# Nanobody design against a bacterial coiled coil domain-containing protein

The target was a bacterial coiled coil domain-containing protein. Its site lay on two helical stretches, one near each end of the chain, where charged side chains surrounded a few hydrophobic ones.

Target sequence: MTEKRDAYVDKFKAELDRLNAKISEMEAKARSATADAKIKYENELTQLRQKRDEAKKKLDEVRDSSGDAWQDLKGGFERSWESFSTAVGKAVERFK

Starting nanobody (VHH): QVQLVESGGGSVQAGGSLRLSCAASGYTDLIITMGWFRQAPGKEREGVAALMTRFGDTYYADSVKGRFTVSLDNAKNTVYLQMNSLKPEDTALYYCAARLAPTSEPLEPEKYSYWGQGTQVTVSA

This is the structural model for those sequences.
Amino acid sequence: MTEKRDAYVDKFKAELDRLNAKISEMEAKARSATADAKIKYENELTQLRQKRDEAKKKLDEVRDSSGDAWQDLKGGFERSWESFSTAVGKAVERFK
Amino acid sequence: QVQLVESGGGSVQAGGSLRLSCAASGYTDLIITMGWFRQAPGKEREGVAALMTRFGDTYYADSVKGRFTVSLDNAKNTVYLQMNSLKPEDTALYYCAARLAPTSEPLEPEKYSYWGQGTQVTVSA
Repeated sequence: MTEKRDAYVDKFKAELDRLNAKISEMEAKARSATADAKIKYENELTQLRQKRDEAKKKLDEVRDSSGDAWQDLKGGFERSWESFSTAVGKAVERFK
Repeated sequence: QVQLVESGGGSVQAGGSLRLSCAASGYTDLIITMGWFRQAPGKEREGVAALMTRFGDTYYADSVKGRFTVSLDNAKNTVYLQMNSLKPEDTALYYCAARLAPTSEPLEPEKYSYWGQGTQVTVSA
């Protein structure tokens, strides 16, 4: 059912944009930090971007799948999303 | 971390109603799925109701469909379980749970990472 897949993908594309906005806020804080703190923050931001990119890749695989295959691919996306969102939550606490 | 605190439990006679509340704190805007679970003495924890916080989708166990309603107050970061037409078999410790990702199995307790301490519901005949 293409409509259900497309709706699922659209919902999580919007959610990805929302979490990207959180990363942008953290990038702004890193730019205003001392040189030593900035290096530490950029290493953490690199890890966040990698997790985001993996989740986006899995969502694209769901979007690009044929027939009923997207139902089998949802699990991988959901695991990648959980990893990404958890990392964002922890990073928000550190960038306070 | 996400912290969840349930309230609203109590004792009622069969046919009565109760509303449970689950107040979330911490990084709550990352929550995607919230669920209500229950556990009676000697039984395994079972899913009762769940919702996706930003999308409005709701899910119910067959045993509670038509009697229970899950809802969300975004302003208060609080999920409610309205329980109507209560039966003695609804007697249990009710837990709120949260997940930071979607799941196709929203009534499976293994899918949830954050849990409250529970609130007791007792329904007498």

Residues are numbered sequentially along each chain, not by an antibody scheme, and belong to the nanobody unless marked as the target's. All structures and effects on binding were computed, not measured. Each variant was built on the current lead, initially the starting nanobody.

1. Phe55His changed a CDR2 ring that lay against target Lys11 and Phe12. Introducing it was predicted to lower binding, and it was dropped. Histidine kept only the Lys11 contact, and Ile32 also lost touch with target Phe12. The smaller, more polar ring probably covered this hydrophobic patch less well.

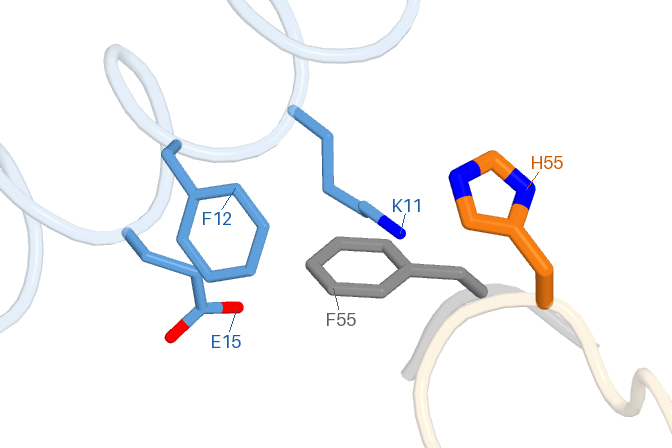
Phe55His beside target Lys11, Phe12 and Glu15, with the old side chain gray, the new one orange and target residues blue. In every panel, a dashed line is a polar contact in that particular model; the text counts only contacts that most of the models share.

2. Tyr27Asn and Leu30Tyr altered CDR1, where Tyr27 rested on target Gly89 and Leu30 on target Leu19, Lys22 and Val88. Set against the current lead, this variant was a far weaker predicted binder and was discarded. It could not be placed reliably on the target, so neither mutation could be singled out.

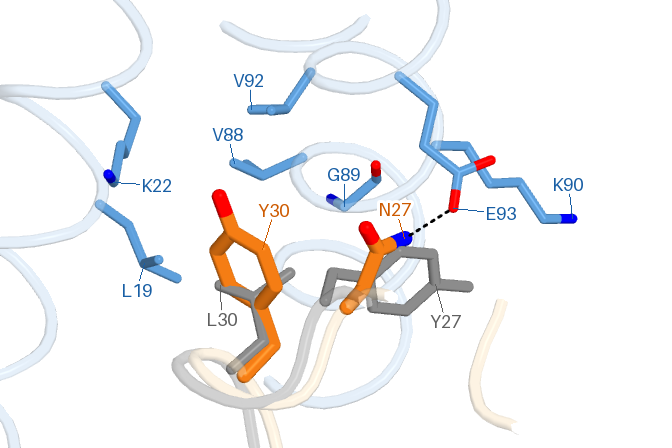
Tyr27Asn and Leu30Tyr near target Leu19, Lys22, Val88 and Gly89.

3. Leu100Arg and Ser104Asp altered CDR3. Leu100 lay against target Ser85 and made backbone hydrogen bonds to it and Trp81, while Ser104 grazed target Lys74 and Glu78. The variant showed a large loss of predicted affinity and was dropped. Arg100 reached target Glu82 and Thr86 but left Ser85, and Asp104 paired with target Lys74 while sitting near the like-charged Glu78. The new salt bridges apparently did not offset that repulsion and the lost contacts.

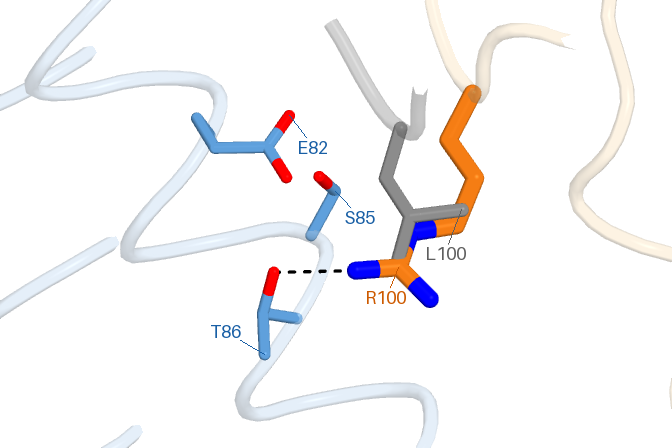
Leu100Arg with target Glu82, Ser85 and Thr86.

4. Met52Leu changed a CDR2 residue with no lasting target contact, and Arg99Val removed a CDR3 salt bridge to target Glu82. Introducing both was predicted to leave binding about the same, so the current lead stayed. Leu52 remained off the target, while Val99 packed against Glu82, perhaps making up for the lost charge pair.

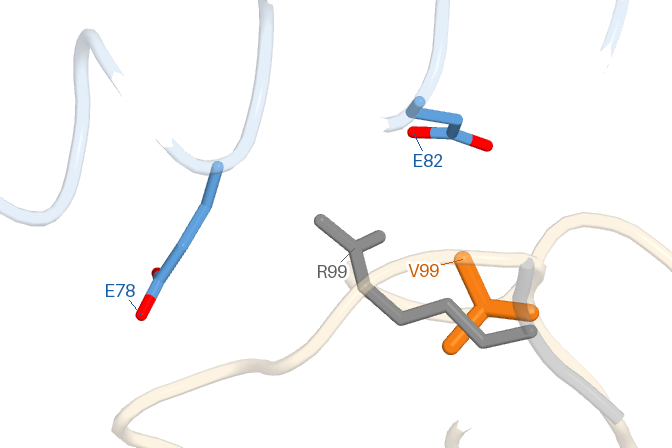
Arg99Val with target Glu78 and Glu82.

5. Tyr27Phe removed the hydroxyl from the ring over target Gly89, and Ser113Gly removed a CDR3 hydrogen bond to target Glu82. This variant was a roughly equivalent binder in the model and was not adopted. Phe27 spread over target Gly89, Val92 and Glu93, while Gly113 made no lasting contact. Either both changes mattered little or they cancelled out.

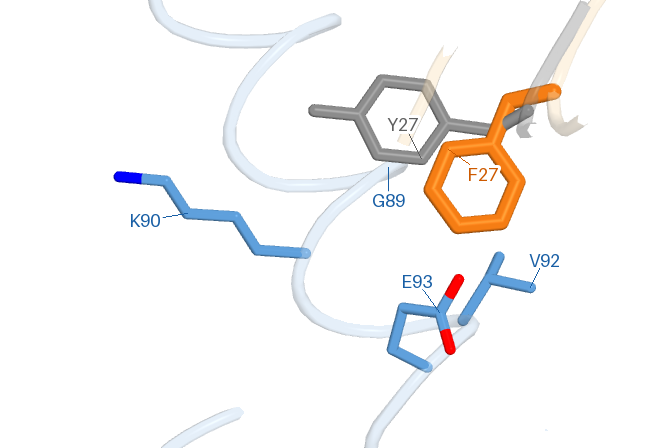
Tyr27Phe with target Gly89, Lys90, Val92 and Glu93.

6. Met52Ser shortened a side chain that had no stable hold on the target. Compared with the current lead, the variant showed a loss of predicted affinity and was dropped. Serine made no stable contact either, so the contacts did not explain the result. Since leucine had been tolerated, hydrophobic bulk here may have supported the loops.

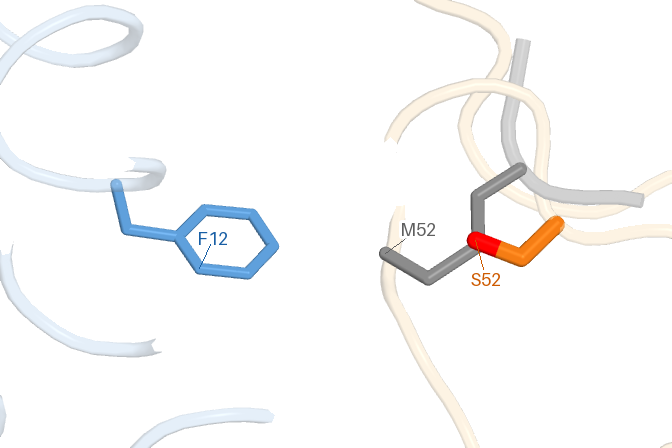
Met52Ser near target Phe12.

7. Arg54Gly removed a CDR2 side chain that paired with target Glu15 but sat close to the positive target Arg18, and Arg99Lys changed the partner of target Glu82. Introducing them was predicted to raise binding, and this variant became the current lead. Gly54 made no lasting contact, while Lys99 kept the salt bridge and also packed against Glu82. Leu100 and Ala101 lost contacts with target Trp81. Relief of repulsion, closer packing at 99, or both could have accounted for the gain.

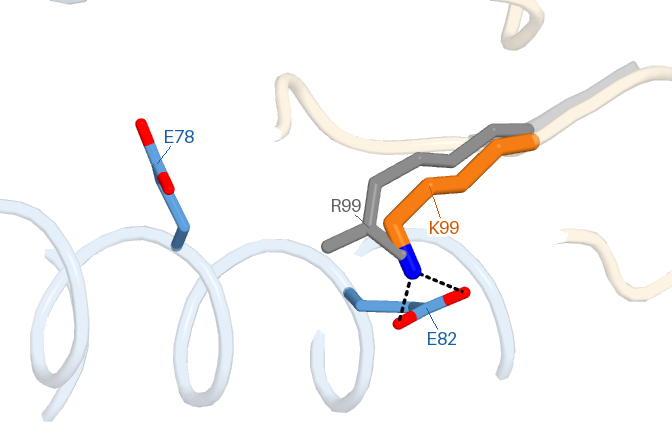
Arg99Lys with target Glu78 and Glu82.

8. Lys99Ser replaced the side chain that both packed against and paired with target Glu82. The variant was a much weaker predicted binder than the current lead and was discarded. No dependable binding arrangement emerged. Serine presumably supplied neither the charge of lysine and arginine nor the packing of valine.

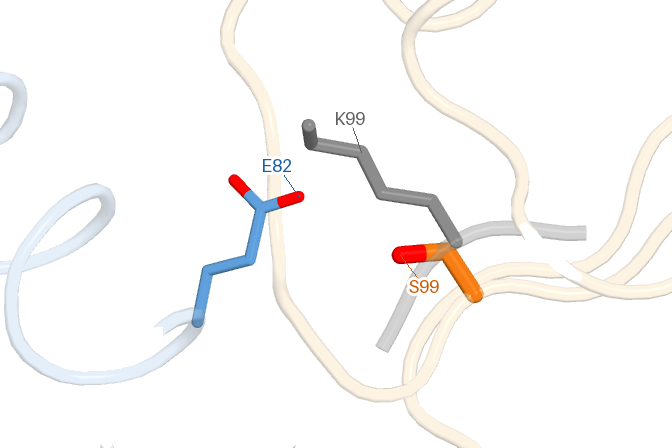
Lys99Ser with target Glu82.

9. Leu30Met changed a residue resting on target Leu19, and Ser113Glu replaced the hydroxyl bonded to target Glu82. The nanobody carrying both showed a large loss of predicted affinity and was dropped. Its position on the target was uncertain. An acid beside Glu82 could have been repelled, though the methionine may also have fitted poorly.

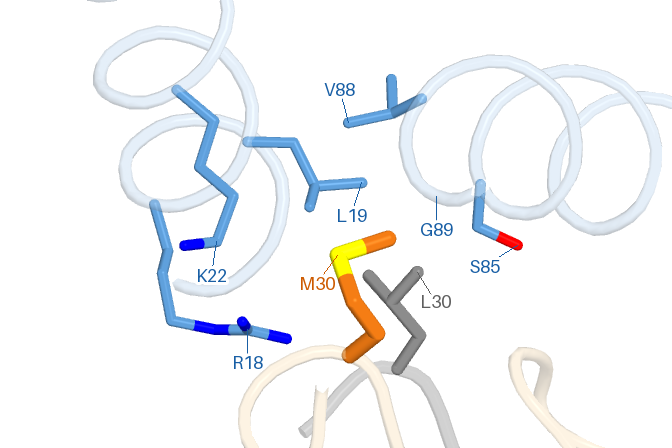
Leu30Met with target Arg18, Leu19, Lys22 and Val88.

10. Leu30Tyr enlarged the residue on target Leu19, and Thr103Leu changed a CDR3 residue that only brushed target Glu78. Introducing them was predicted to lower binding sharply, and neither was kept. Tyr30 touched target Leu19, Lys22, Val88 and Gly89, while Leu103 stayed marginal. However, Asp29 lost its salt bridge to target Arg18, and Leu100 its packing on target Ser85. The larger ring may have displaced these contacts, though its effect was not isolated.

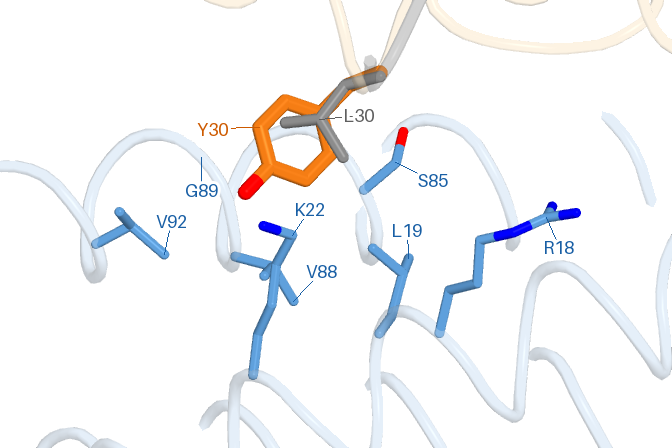
Leu30Tyr with target Arg18, Leu19, Lys22, Val88 and Gly89.

11. Ile32Val trimmed a CDR1 residue in light contact with target Phe12 and Trp81, and Ser113Thr added a methyl to the residue bonded to target Glu82. This variant was a far weaker binder in the model and was set aside. Val32 brushed only Trp81, and Thr113 kept the hydrogen bond. Poorer filling near Phe12 may have contributed, but such small contact changes hardly explained the loss.

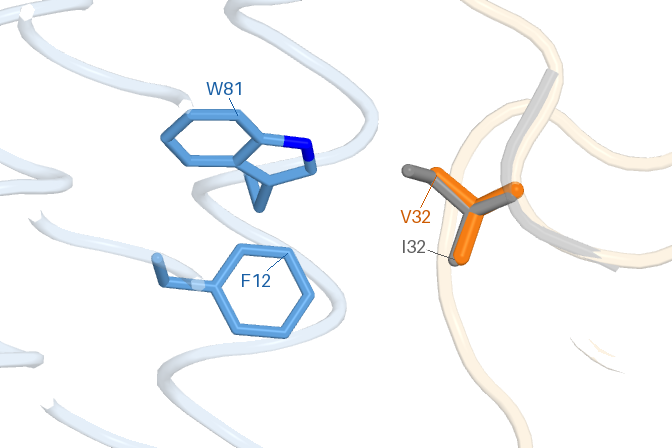
Ile32Val with target Phe12 and Trp81.

12. Lys99Ser again replaced the partner of target Glu82, now alongside Glu110Ser at a CDR3 position without lasting contact. Relative to the current lead, the variant showed a large loss of predicted affinity and was dropped. Neither serine held the target, and a new backbone hydrogen bond from Thr53 to target Lys11 evidently did not compensate. Lys99Ser alone had been enough for such a loss.

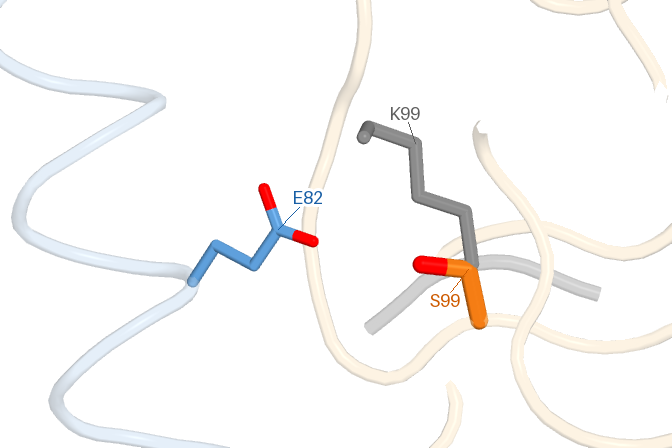
Lys99Ser beside target Glu82.

13. Tyr27Trp enlarged the ring lying on target Gly89 and Glu93, and Asp57Glu lengthened a CDR2 residue that by now had no stable contact. Introducing them was predicted to raise binding, and both entered the current lead. Trp27 covered target Gly89, Lys90 and Glu93 and hydrogen-bonded to Glu93, while Glu57 stayed free. Glycine leaves room on a helix for a broad ring, making tryptophan the likelier contributor, although it was not tested alone.

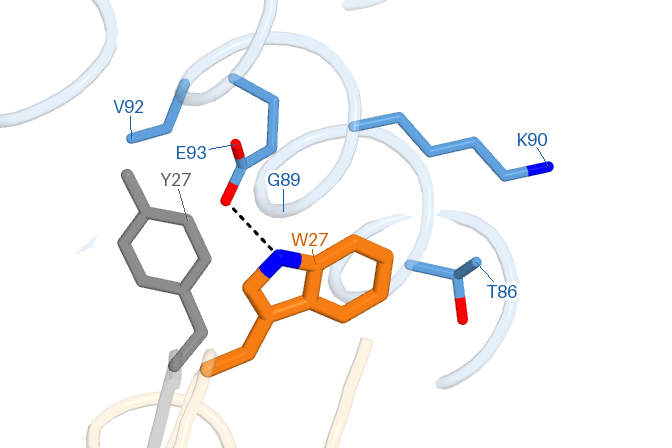
Tyr27Trp with target Gly89, Lys90 and Glu93.

14. Leu30His changed the contact with target Leu19, and Pro102Ser replaced a CDR3 residue nestled against target Tyr8, Phe12 and Glu78. Set against the current lead, this variant was a much weaker predicted binder and was discarded. It could not be positioned with confidence. Both mutations made nonpolar contacts polar, and losing proline may also have loosened the loop.

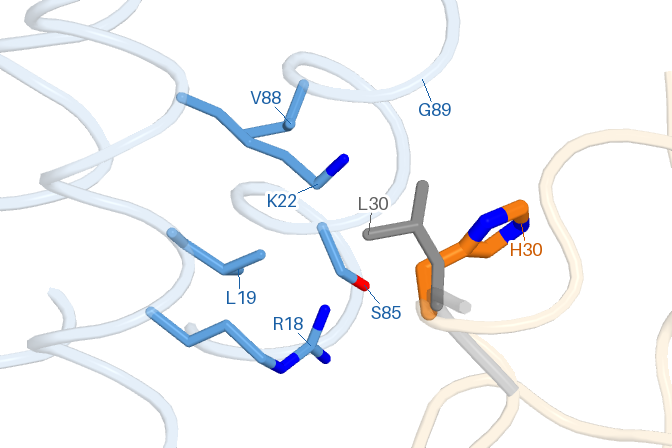
Leu30His, laid onto the earlier design's pose, with target Arg18, Leu19, Lys22 and Val88.

15. Ile32Tyr placed an aromatic ring where isoleucine rested on target Phe12. The variant showed a gain in predicted affinity and became the current lead. Tyr32 packed against target Phe12, Glu15 and Trp81 and hydrogen-bonded to Glu15, Arg18 and Trp81. A ring with a polar tip apparently suited this mixed surface between the helices, outweighing the loss of Ser113's hydrogen bond to target Glu82.

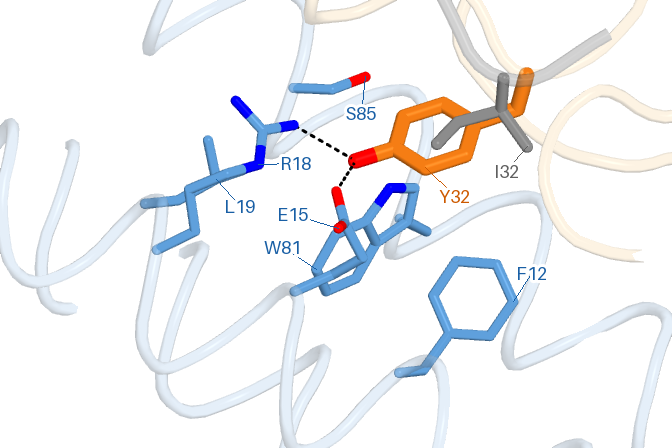
Ile32Tyr with target Phe12, Glu15, Arg18 and Trp81.

16. Trp27Tyr shrank the ring on target Gly89, Lys90 and Glu93, and Tyr32Leu replaced the residue bridging target Phe12, Glu15, Arg18 and Trp81. Introducing them was predicted to lower binding greatly, so the current lead was retained. Tyr27 only skimmed Gly89 and Glu93, and Leu32 touched just Phe12. Both positions lost packing and hydrogen bonds, so both probably contributed.

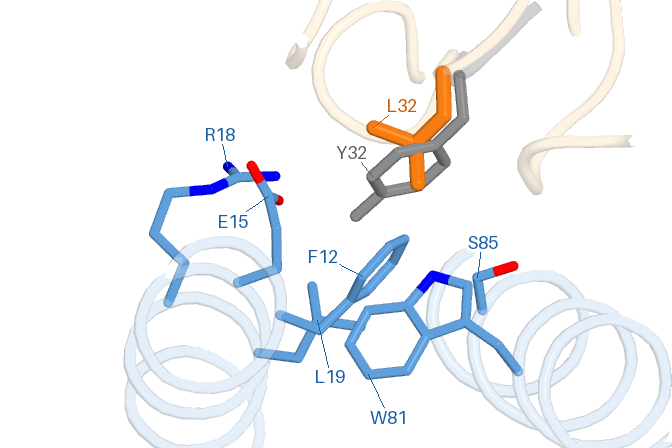
Tyr32Leu with target Phe12, Glu15, Arg18 and Trp81.

17. Tyr32Gly removed that same bridging side chain, and Lys111Ala shortened a CDR3 residue that grazed target Glu82. This variant was a far weaker predicted binder and was dropped. Neither new residue held the target, although Ser113 regained its bond to Glu82. The space left by tyrosine was the likelier cause.

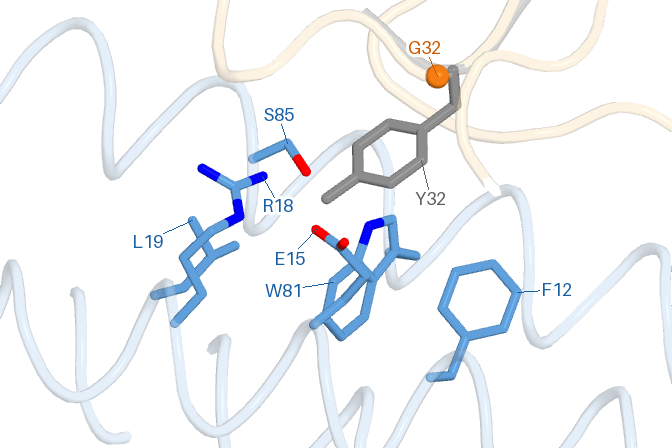
Tyr32Gly with target Phe12, Glu15, Arg18 and Trp81.

Variant 15 was the best design overall, carrying Tyr27Trp, Ile32Tyr, Arg54Gly, Asp57Glu and Arg99Lys. It was predicted to bind far better than the starting nanobody, with a confidently modelled interface.

Final sequence: QVQLVESGGGSVQAGGSLRLSCAASGWTDLIYTMGWFRQAPGKEREGVAALMTGFGETYYADSVKGRFTVSLDNAKNTVYLQMNSLKPEDTALYYCAAKLAPTSEPLEPEKYSYWGQGTQVTVSA

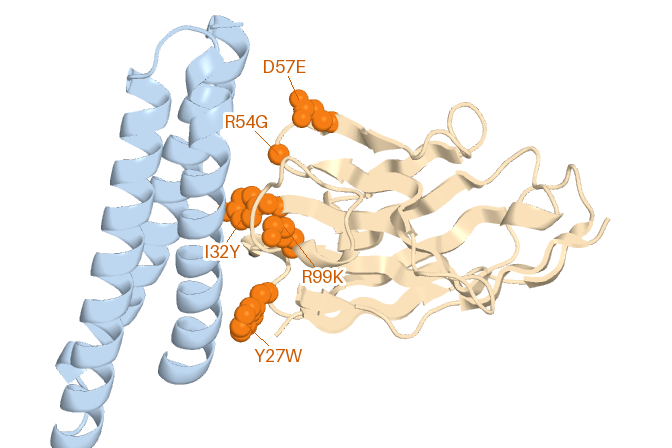
The final complex, with the target pale blue, the nanobody pale orange and side chains differing from the start as orange spheres.

The predictions favored a nanobody spanning both helices. The clearest gain came from tyrosine at 32, packing against target Phe12 and Trp81 while hydrogen-bonding to target Glu15, Arg18 and Trp81. They also favored a broad ring at 27 over target Gly89 to Glu93, and lysine at 99 against target Glu82. Leu30, Phe55, Leu100, Ala101 and Pro102 supplied nonpolar packing, while Asp29, never varied, paired with target Arg18 and Lys22.

The predictions argued against serine at 52 or 99 and histidine at 55. With less certainty, because the mutations came in pairs, they also disfavored replacing Leu30, shrinking residue 32, making 100 or 102 polar, and placing like charges beside target Arg18, Glu78 or Glu82.